# Substitutions in a minibinder against a cupin type-2 domain-containing protein

The target was a cupin type-2 domain-containing protein from Actinomycetota.

Target sequence: MGDLNALVQFADRGIVSKTLVDCPKVKLILFGMKTGQTISGHSAGTPATIHVLGGAGTIRIGETEYEGRPGCLYYMPAGQYHALTSTDDLVFLLDLFR

Starting binder sequence: GNYEEFLAPLSDKEKRRVLDHVRDIYPDVVRALFRRVRIDKNGVKRFLLKLIDEDDNYRYAEVTVKGDQMTLVLLDMEEN

Folding the sequences together gives this model.
């Protein structure tokens, strides 16, 4: 598997995702979000977790906003609204439980 | 660099793979329209997509897929 912070990549004006595991029940995706980038949406019919591994970001889960830093973990039940904004080259792992 | 712009058909498998990667970032997207494919000097494909949610709201994105990695850049307009 390896050091995820060493595997992550960034794009100057975008979001980079890297699929680490894609199995019937589990998908693990590593994200590199350059400062200023934003992701938002509702988790589909499956729950998910976000593990912040590097950098910093503003993490909204539903109506609550958090300051994300390495070591932070967020749980999103199915259908949960979420929004992430990178404030310092955010690195996180997204776990999808299908 | 300069791109050769063309509307070559994409396989259903390639379209599905790209949409799956986009949905990892934007799970509200239910459909993607593949508007353009550009190929850079290294043969890497960049897809111009119209991303559509369940309410028919849309946004444009430029997406590069290389193996298990995707780069997504949101665009202000289709021509950007």
């Amino acid at each position: 598997m390896g050091d995820l912070n060493a595997l992550v990549q960034f794009a100057d004006r975008g979001i980079v995702s890297k699929t680490l595991v894609d199995c019937p029940k589990v998908k693990l995706i590593l994200f590199g979000m350059k400062t200023g980038q934003t992701i938002s949406g509702h988790s589909a019919g499956t729950p998910a977790t976000i593990h912040v591994l590097g950098g910093a970001g503003t993490i909204r889960i539903g109506e609550t906003e958090y300051e994300g830093r390495p070591g932070c973990l967020y749980y999103m039940p199915a259908g949960q609204y979420h929004a992430l904004t990178s404030t310092d080259d955010l690195v996180f792992l997204l776990d999808l439980f299908r | 660099g300069n791109y050769e712009e063309f509307l070559a058909p994409l396989s259903d498998k390639e379209k599905r793979r790209v949409l799956d990667h986009v949905r990892d970032i934007y799970p509200d997207v239910v459909r993607a329209l593949f508007r353009r494919v550009r190929i850079d000097k290294n043969g890497v494909k960049r897809f111009l997509l119209k991303l559509i949610d369940e309410d028919d709201n849309y946004r444009y994105a430029e997406v590069t897929v290389k193996g298990d990695q995707m780069t997504l850049v949101l665009l202000d307009m289709e021509e950007n």

All structures and binding outcomes described here were predicted by computation, and none was measured in an assay.

## Trial 1

R23M+Y26S+T71Y gave a much poorer predicted binder than the starting design, the initial reference. Binder Tyr26 had hydrogen-bonded to the backbone of target Thr38, binder Thr71 had rested against target Val16, and binder Arg23 had no lasting contact. The variant could not be placed reliably on the target, leaving the responsible substitution unknown.

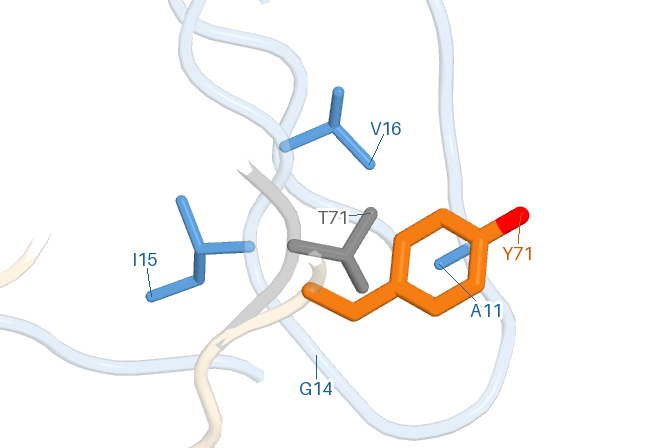
T71Y near target Ala11, Gly14, Ile15 and Val16, with the old side chain gray, the new one orange and target residues blue. Dashes in these pictures mark polar contacts in a single prediction; the discussion ignores those that don't recur across predictions.

## Trial 2

H21F came out far behind in the prediction. In the binder's first helix, His21 had only grazed target Thr19, whereas phenylalanine lay against target Ser17. Binder Thr71 also reached target Ala11. A nonpolar ring may have suited these hydroxyl-bearing neighbors poorly.

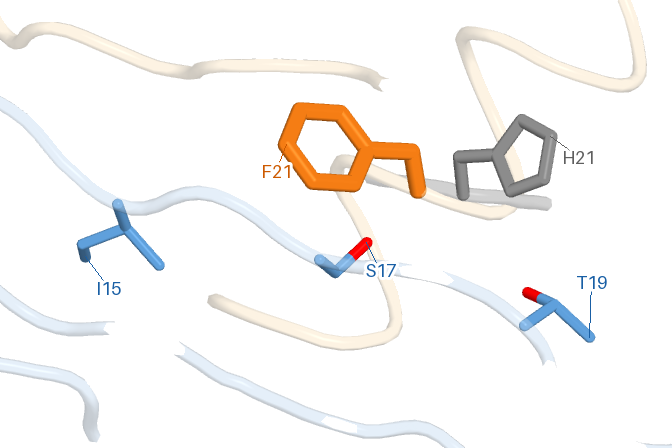
H21F with target Ile15, Ser17 and Thr19.

## Trial 3

The predicted effect of P27S+D68F+T71Y was strongly negative. In the reference, binder Pro27 sat against target Gly41 and His42, binder Asp68 shared a backbone hydrogen bond with target Thr19, and binder Thr71 touched target Val16. No dependable binding arrangement emerged. T71Y was shared with trial 1, but neither trial isolated it.

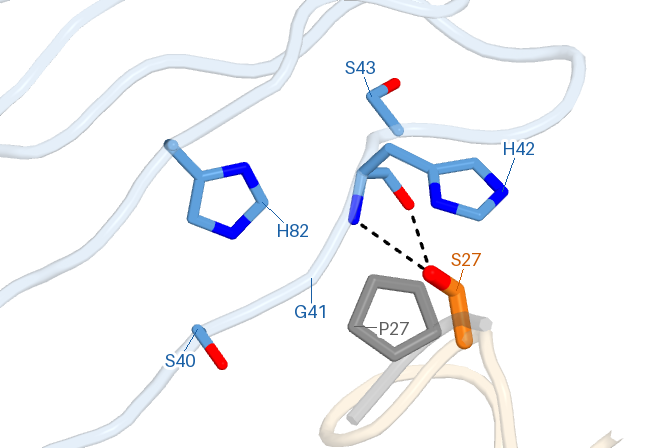
P27S near target Gly41, His42 and Ser43.

## Trial 4

I25W+Y26V+P27N was a far poorer predicted binder. Binder Ile25 had fitted against a hydrophobic patch formed by target Ile15, Phe31 and Ile39, while the next two binder residues engaged target Thr38, Gly41 and His42. The variant's position was uncertain. Tryptophan may have been too bulky, although replacing the tyrosine or the rigid proline could also have disrupted this stretch.

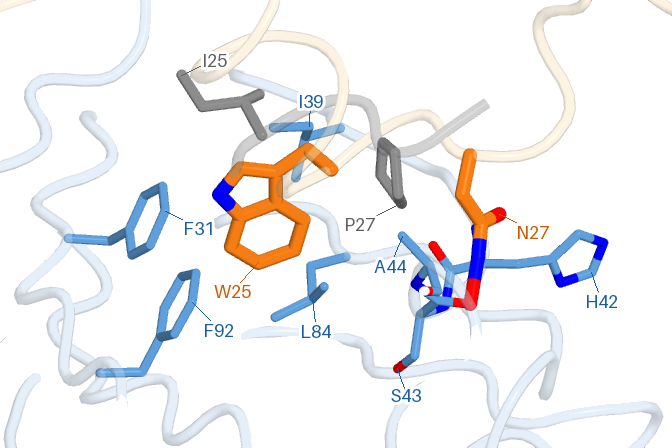
I25W and P27N near target Phe31, Ile39, His42 and Ala44.

## Trial 5

V73K fell far behind in the prediction. On the binder's fifth strand, Val73 had lain against target Arg13. Lysine kept that contact and reached target Gly14, but plausibly at the cost of putting a positive charge beside arginine and removing a strand-favoring residue.

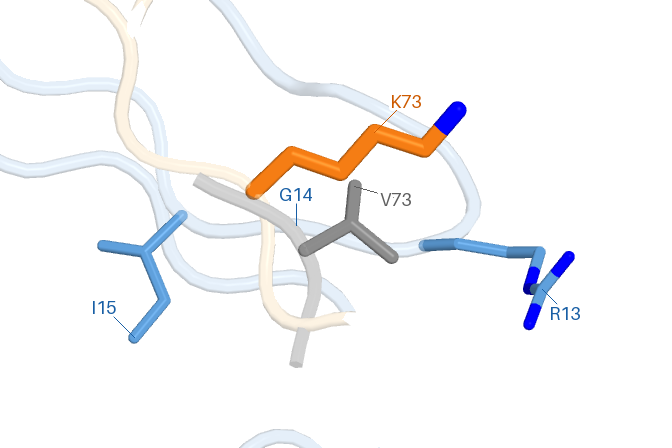
V73K with target Arg13, Gly14 and Ile15.

## Trial 6

L74P yielded a better predicted binder and became the reference. Leu74, on the same binder strand, had no persistent target contact, and proline merely brushed target Gly14. Binder Tyr26 gained contact with target His42, while binder Asp28 lost its contact with target Gly41 and its hydrogen bond to the His42 backbone. These changes did not clearly explain the gain; proline may have usefully stiffened the local backbone.

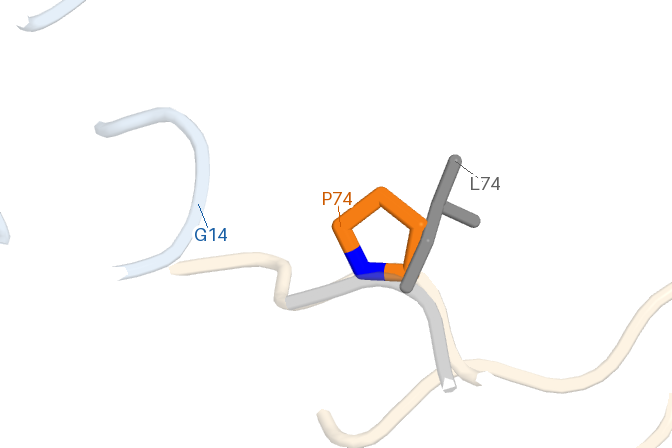
L74P beside target Gly14.

## Trial 7

D24I had a large negative predicted effect. Asp24, in the binder's first helix, had formed a salt bridge with target Lys27 and touched target Ile29. Isoleucine met target Phe31 instead, and binder Ile25 lost contact with target Phe31 and Ile39. The new hydrophobic contact apparently could not offset the missing charge pair and its neighbor's poorer fit.

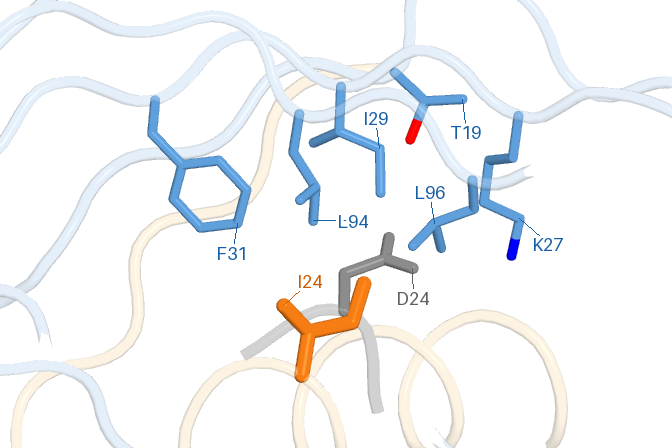
D24I with target Lys27, Ile29 and Phe31.

## Trial 8

D24I+D68N+M70F came out far behind in the prediction. Binder Ile24 touched target Ile29 and Phe31, again without the salt bridge. Binder Asn68 and Phe70 preserved the backbone bonds to target Thr19 and Ser17, and Asn68 added a hydrogen bond to the Thr19 backbone. Since D24I alone had been very unfavorable, the result said little about the other substitutions.

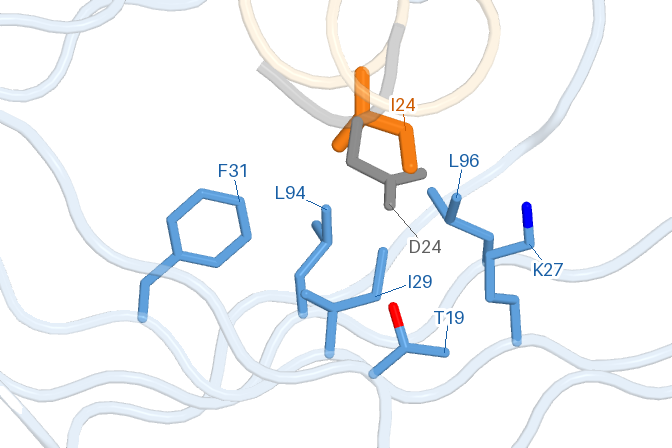
D24I near target Thr19, Lys27, Ile29 and Phe31.

## Trial 9

D24E was a poorer predicted binder. Glutamate retained the salt bridge with target Lys27 and the contact with target Ile29, though binder Tyr26 separated from target His42. The setback was smaller than with isoleucine, suggesting that charge mattered and that aspartate's shorter reach fitted better.

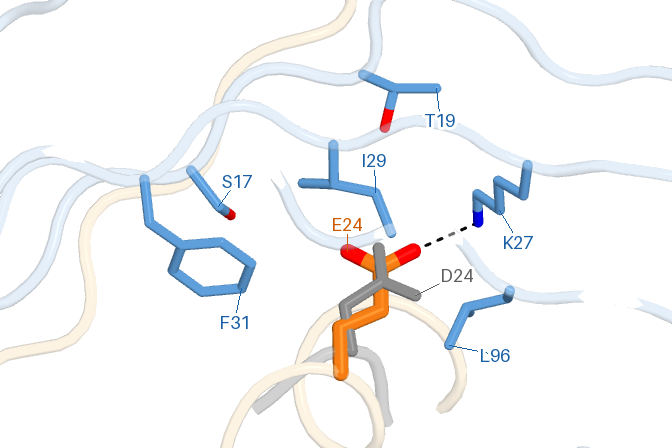
D24E with target Lys27, Ile29 and Phe31.

## Trial 10

K13A left the prediction essentially unchanged, and the reference was retained. Neither lysine nor alanine at this position in the binder's first helix made sustained contact with the target.

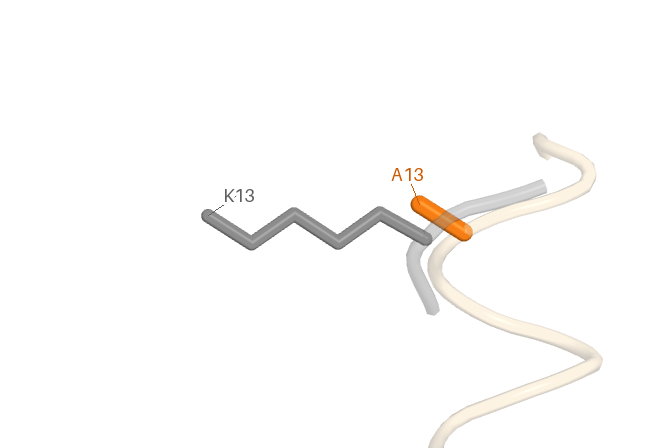
K13A, with no target residue close enough to be drawn.

## Trial 11

For L10M+D24V+P27S, the predicted effect was strongly negative. Binder Val24 touched target Phe31 but could not pair with target Lys27. Binder Ser27 hydrogen-bonded to the backbone of target His42, replacing proline's contacts with target His42 and Ala44. Binder position 10 stayed out of contact. Loss of the salt bridge was a likely contributor, but was not isolated here.

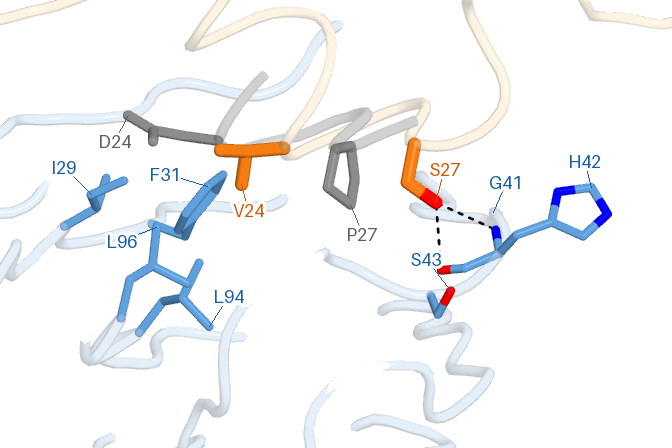
D24V and P27S with target Ile29, Phe31, Gly41 and His42.

## Trial 12

N42K came out about level in the prediction and was not carried forward. This binder loop position had no steady contact before or after, so the added charge presumably had no target partner.

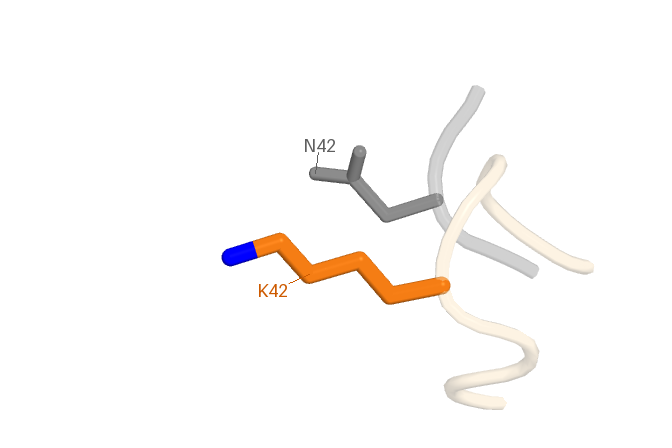
N42K, which has no target residue near enough to show.

## Trial 13

L72V produced a poorer predicted binder. Like leucine, valine on the binder's fifth strand kept the backbone hydrogen bond with target Ile15. The binder's Tyr26–Asp28 loop shifted its contacts toward target Gly41 and away from target Ala44. The contacts gave no clear explanation, although a shorter, beta-branched side chain may have filled the space less well.

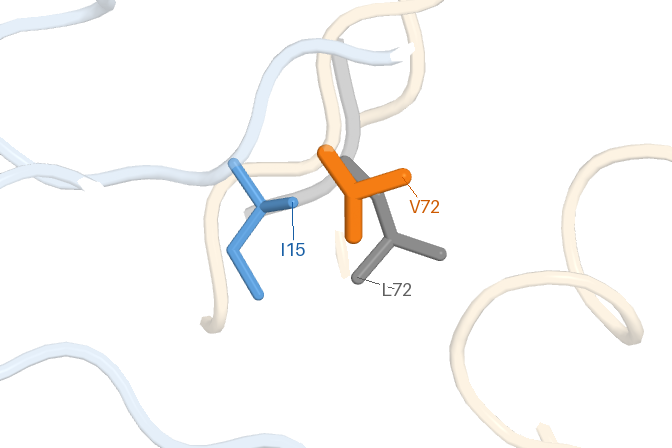
L72V beside target Ile15.

## Trial 14

P27D+E62H+L72I came out far behind in the prediction. Binder Asp27 kept proline's contacts with target His42 and Ala44 and added target Ser43. Binder Ile72 maintained the backbone bond with target Ile15, and binder position 62 remained out of contact. Greater loop flexibility or beta-branching at position 72 could have contributed, but their effects were not separable.

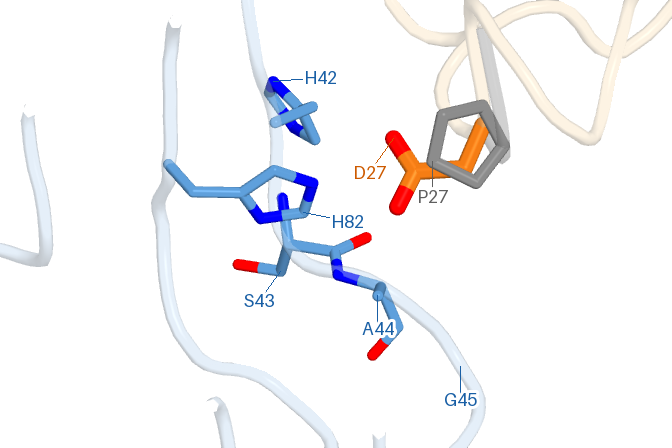
P27D with target His42, Ser43 and Ala44.

## Trial 15

D24F+D68Y+L72M was a much poorer predicted binder, and it sat differently on the target. Binder Phe24 left target Lys27 and Ile29 for target Phe31, Ile39 and Leu94, while binder Ile25 lost Phe31. Binder Tyr68 kept the backbone bond with target Thr19, but binder Met72 lost the one with target Ile15. The large ring may have displaced the binder, and a new salt bridge from binder Asp20 to target Lys27 evidently did not compensate.

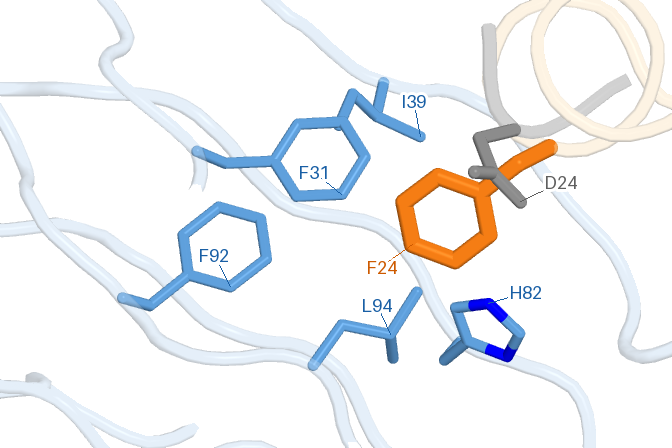
D24F with target Phe31, Ile39 and Leu94, the old binder laid onto the new pose.

## Trial 16

The predicted effect of M70E was large and negative. Glutamate on the binder's fifth strand kept methionine's backbone pairing with target Ser17 and gained a further hydrogen bond to it, as did binder His21. However, binder Asp68 lost both its backbone bond and its close contact with target Thr19. A charge here may have loosened that end of the paired strands.

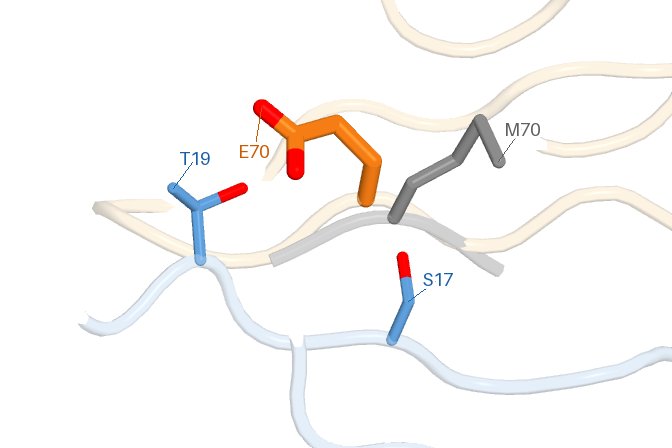
M70E with target Ser17 and Thr19.

## Trial 17

F6A+D68N+M70F came out ahead in the prediction and became the reference, retaining L74P. Binder position 6 had no lasting target contact in either form. Binder Asn68 added a hydrogen bond to the backbone of target Thr19, and binder Phe70 preserved the pairing with target Ser17. Binder Asp28 regained its bond to the backbone of target His42, although binder Tyr26 lost contact with that residue. No single substitution could be credited, but the contrast with trial 8 supported D24I as the liability there.

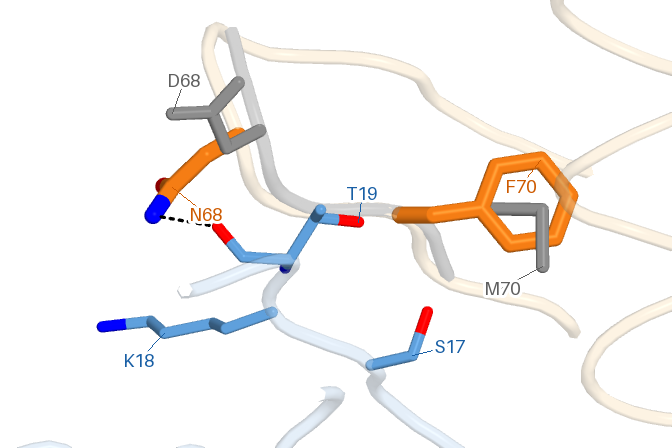
D68N and M70F with target Ser17, Lys18 and Thr19.

## Trial 18

F70Y gave a poorer predicted binder. The backbone bond with target Ser17 persisted and binder Gln69 gained a hydrogen bond to target Lys18, but binder Ile25 lost contact with target Ile15. Together with M70E, this suggested that position 70 preferred a wholly nonpolar side chain.

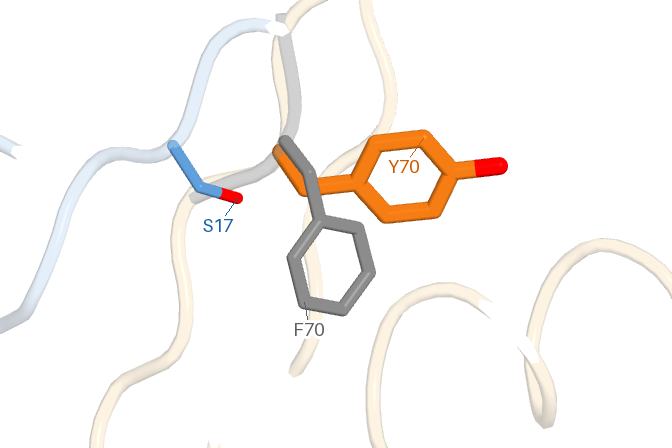
F70Y beside target Ser17.

## Final design and target preferences

The best design came from trial 17 and carried F6A+D68N+M70F+L74P. It was a far better predicted binder than the starting design, with a confidently modelled interface.

Final binder sequence: GNYEEALAPLSDKEKRRVLDHVRDIYPDVVRALFRRVRIDKNGVKRFLLKLIDEDDNYRYAEVTVKGNQFTLVPLDMEEN

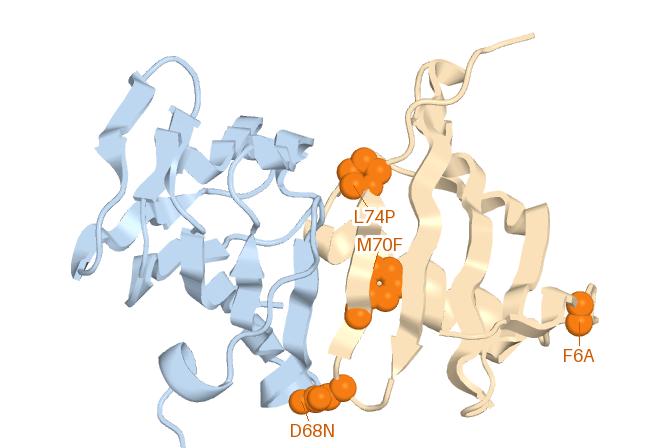
The final complex, with the target pale blue, the binder pale orange and side chains that differ from the start as orange spheres.

The predictions favored a binder that paired with the target's Ile15–Thr19 strand, through backbone bonds from binder Asn68, Phe70 and Leu72 to target Thr19, Ser17 and Ile15, respectively. Position 70 did best when nonpolar, and leucine was preferred to valine at 72. Binder Gln69 and Thr71 covered target Val16, and uncharged Val73 suited target Arg13. Proline was favored at binder position 74 despite little direct contact.

On the binder's helix, the predictions favored a short acidic residue at 24 opposite target Lys27, with aliphatic Ile25 against target Ile15, Phe31 and Ile39. Binder Pro27 and Asp28 engaged target Gly41 and His42, with Asp28 supplying hydrogen bonds to His42.

The binder substitutions to avoid, by these predictions, were hydrophobic residues or glutamate at 24, phenylalanine at 21, glutamate or tyrosine at 70, and lysine at 73. Replacements of Ile25, Tyr26, Pro27 and Thr71 appeared only in unfavorable combinations, so their individual costs remained uncertain.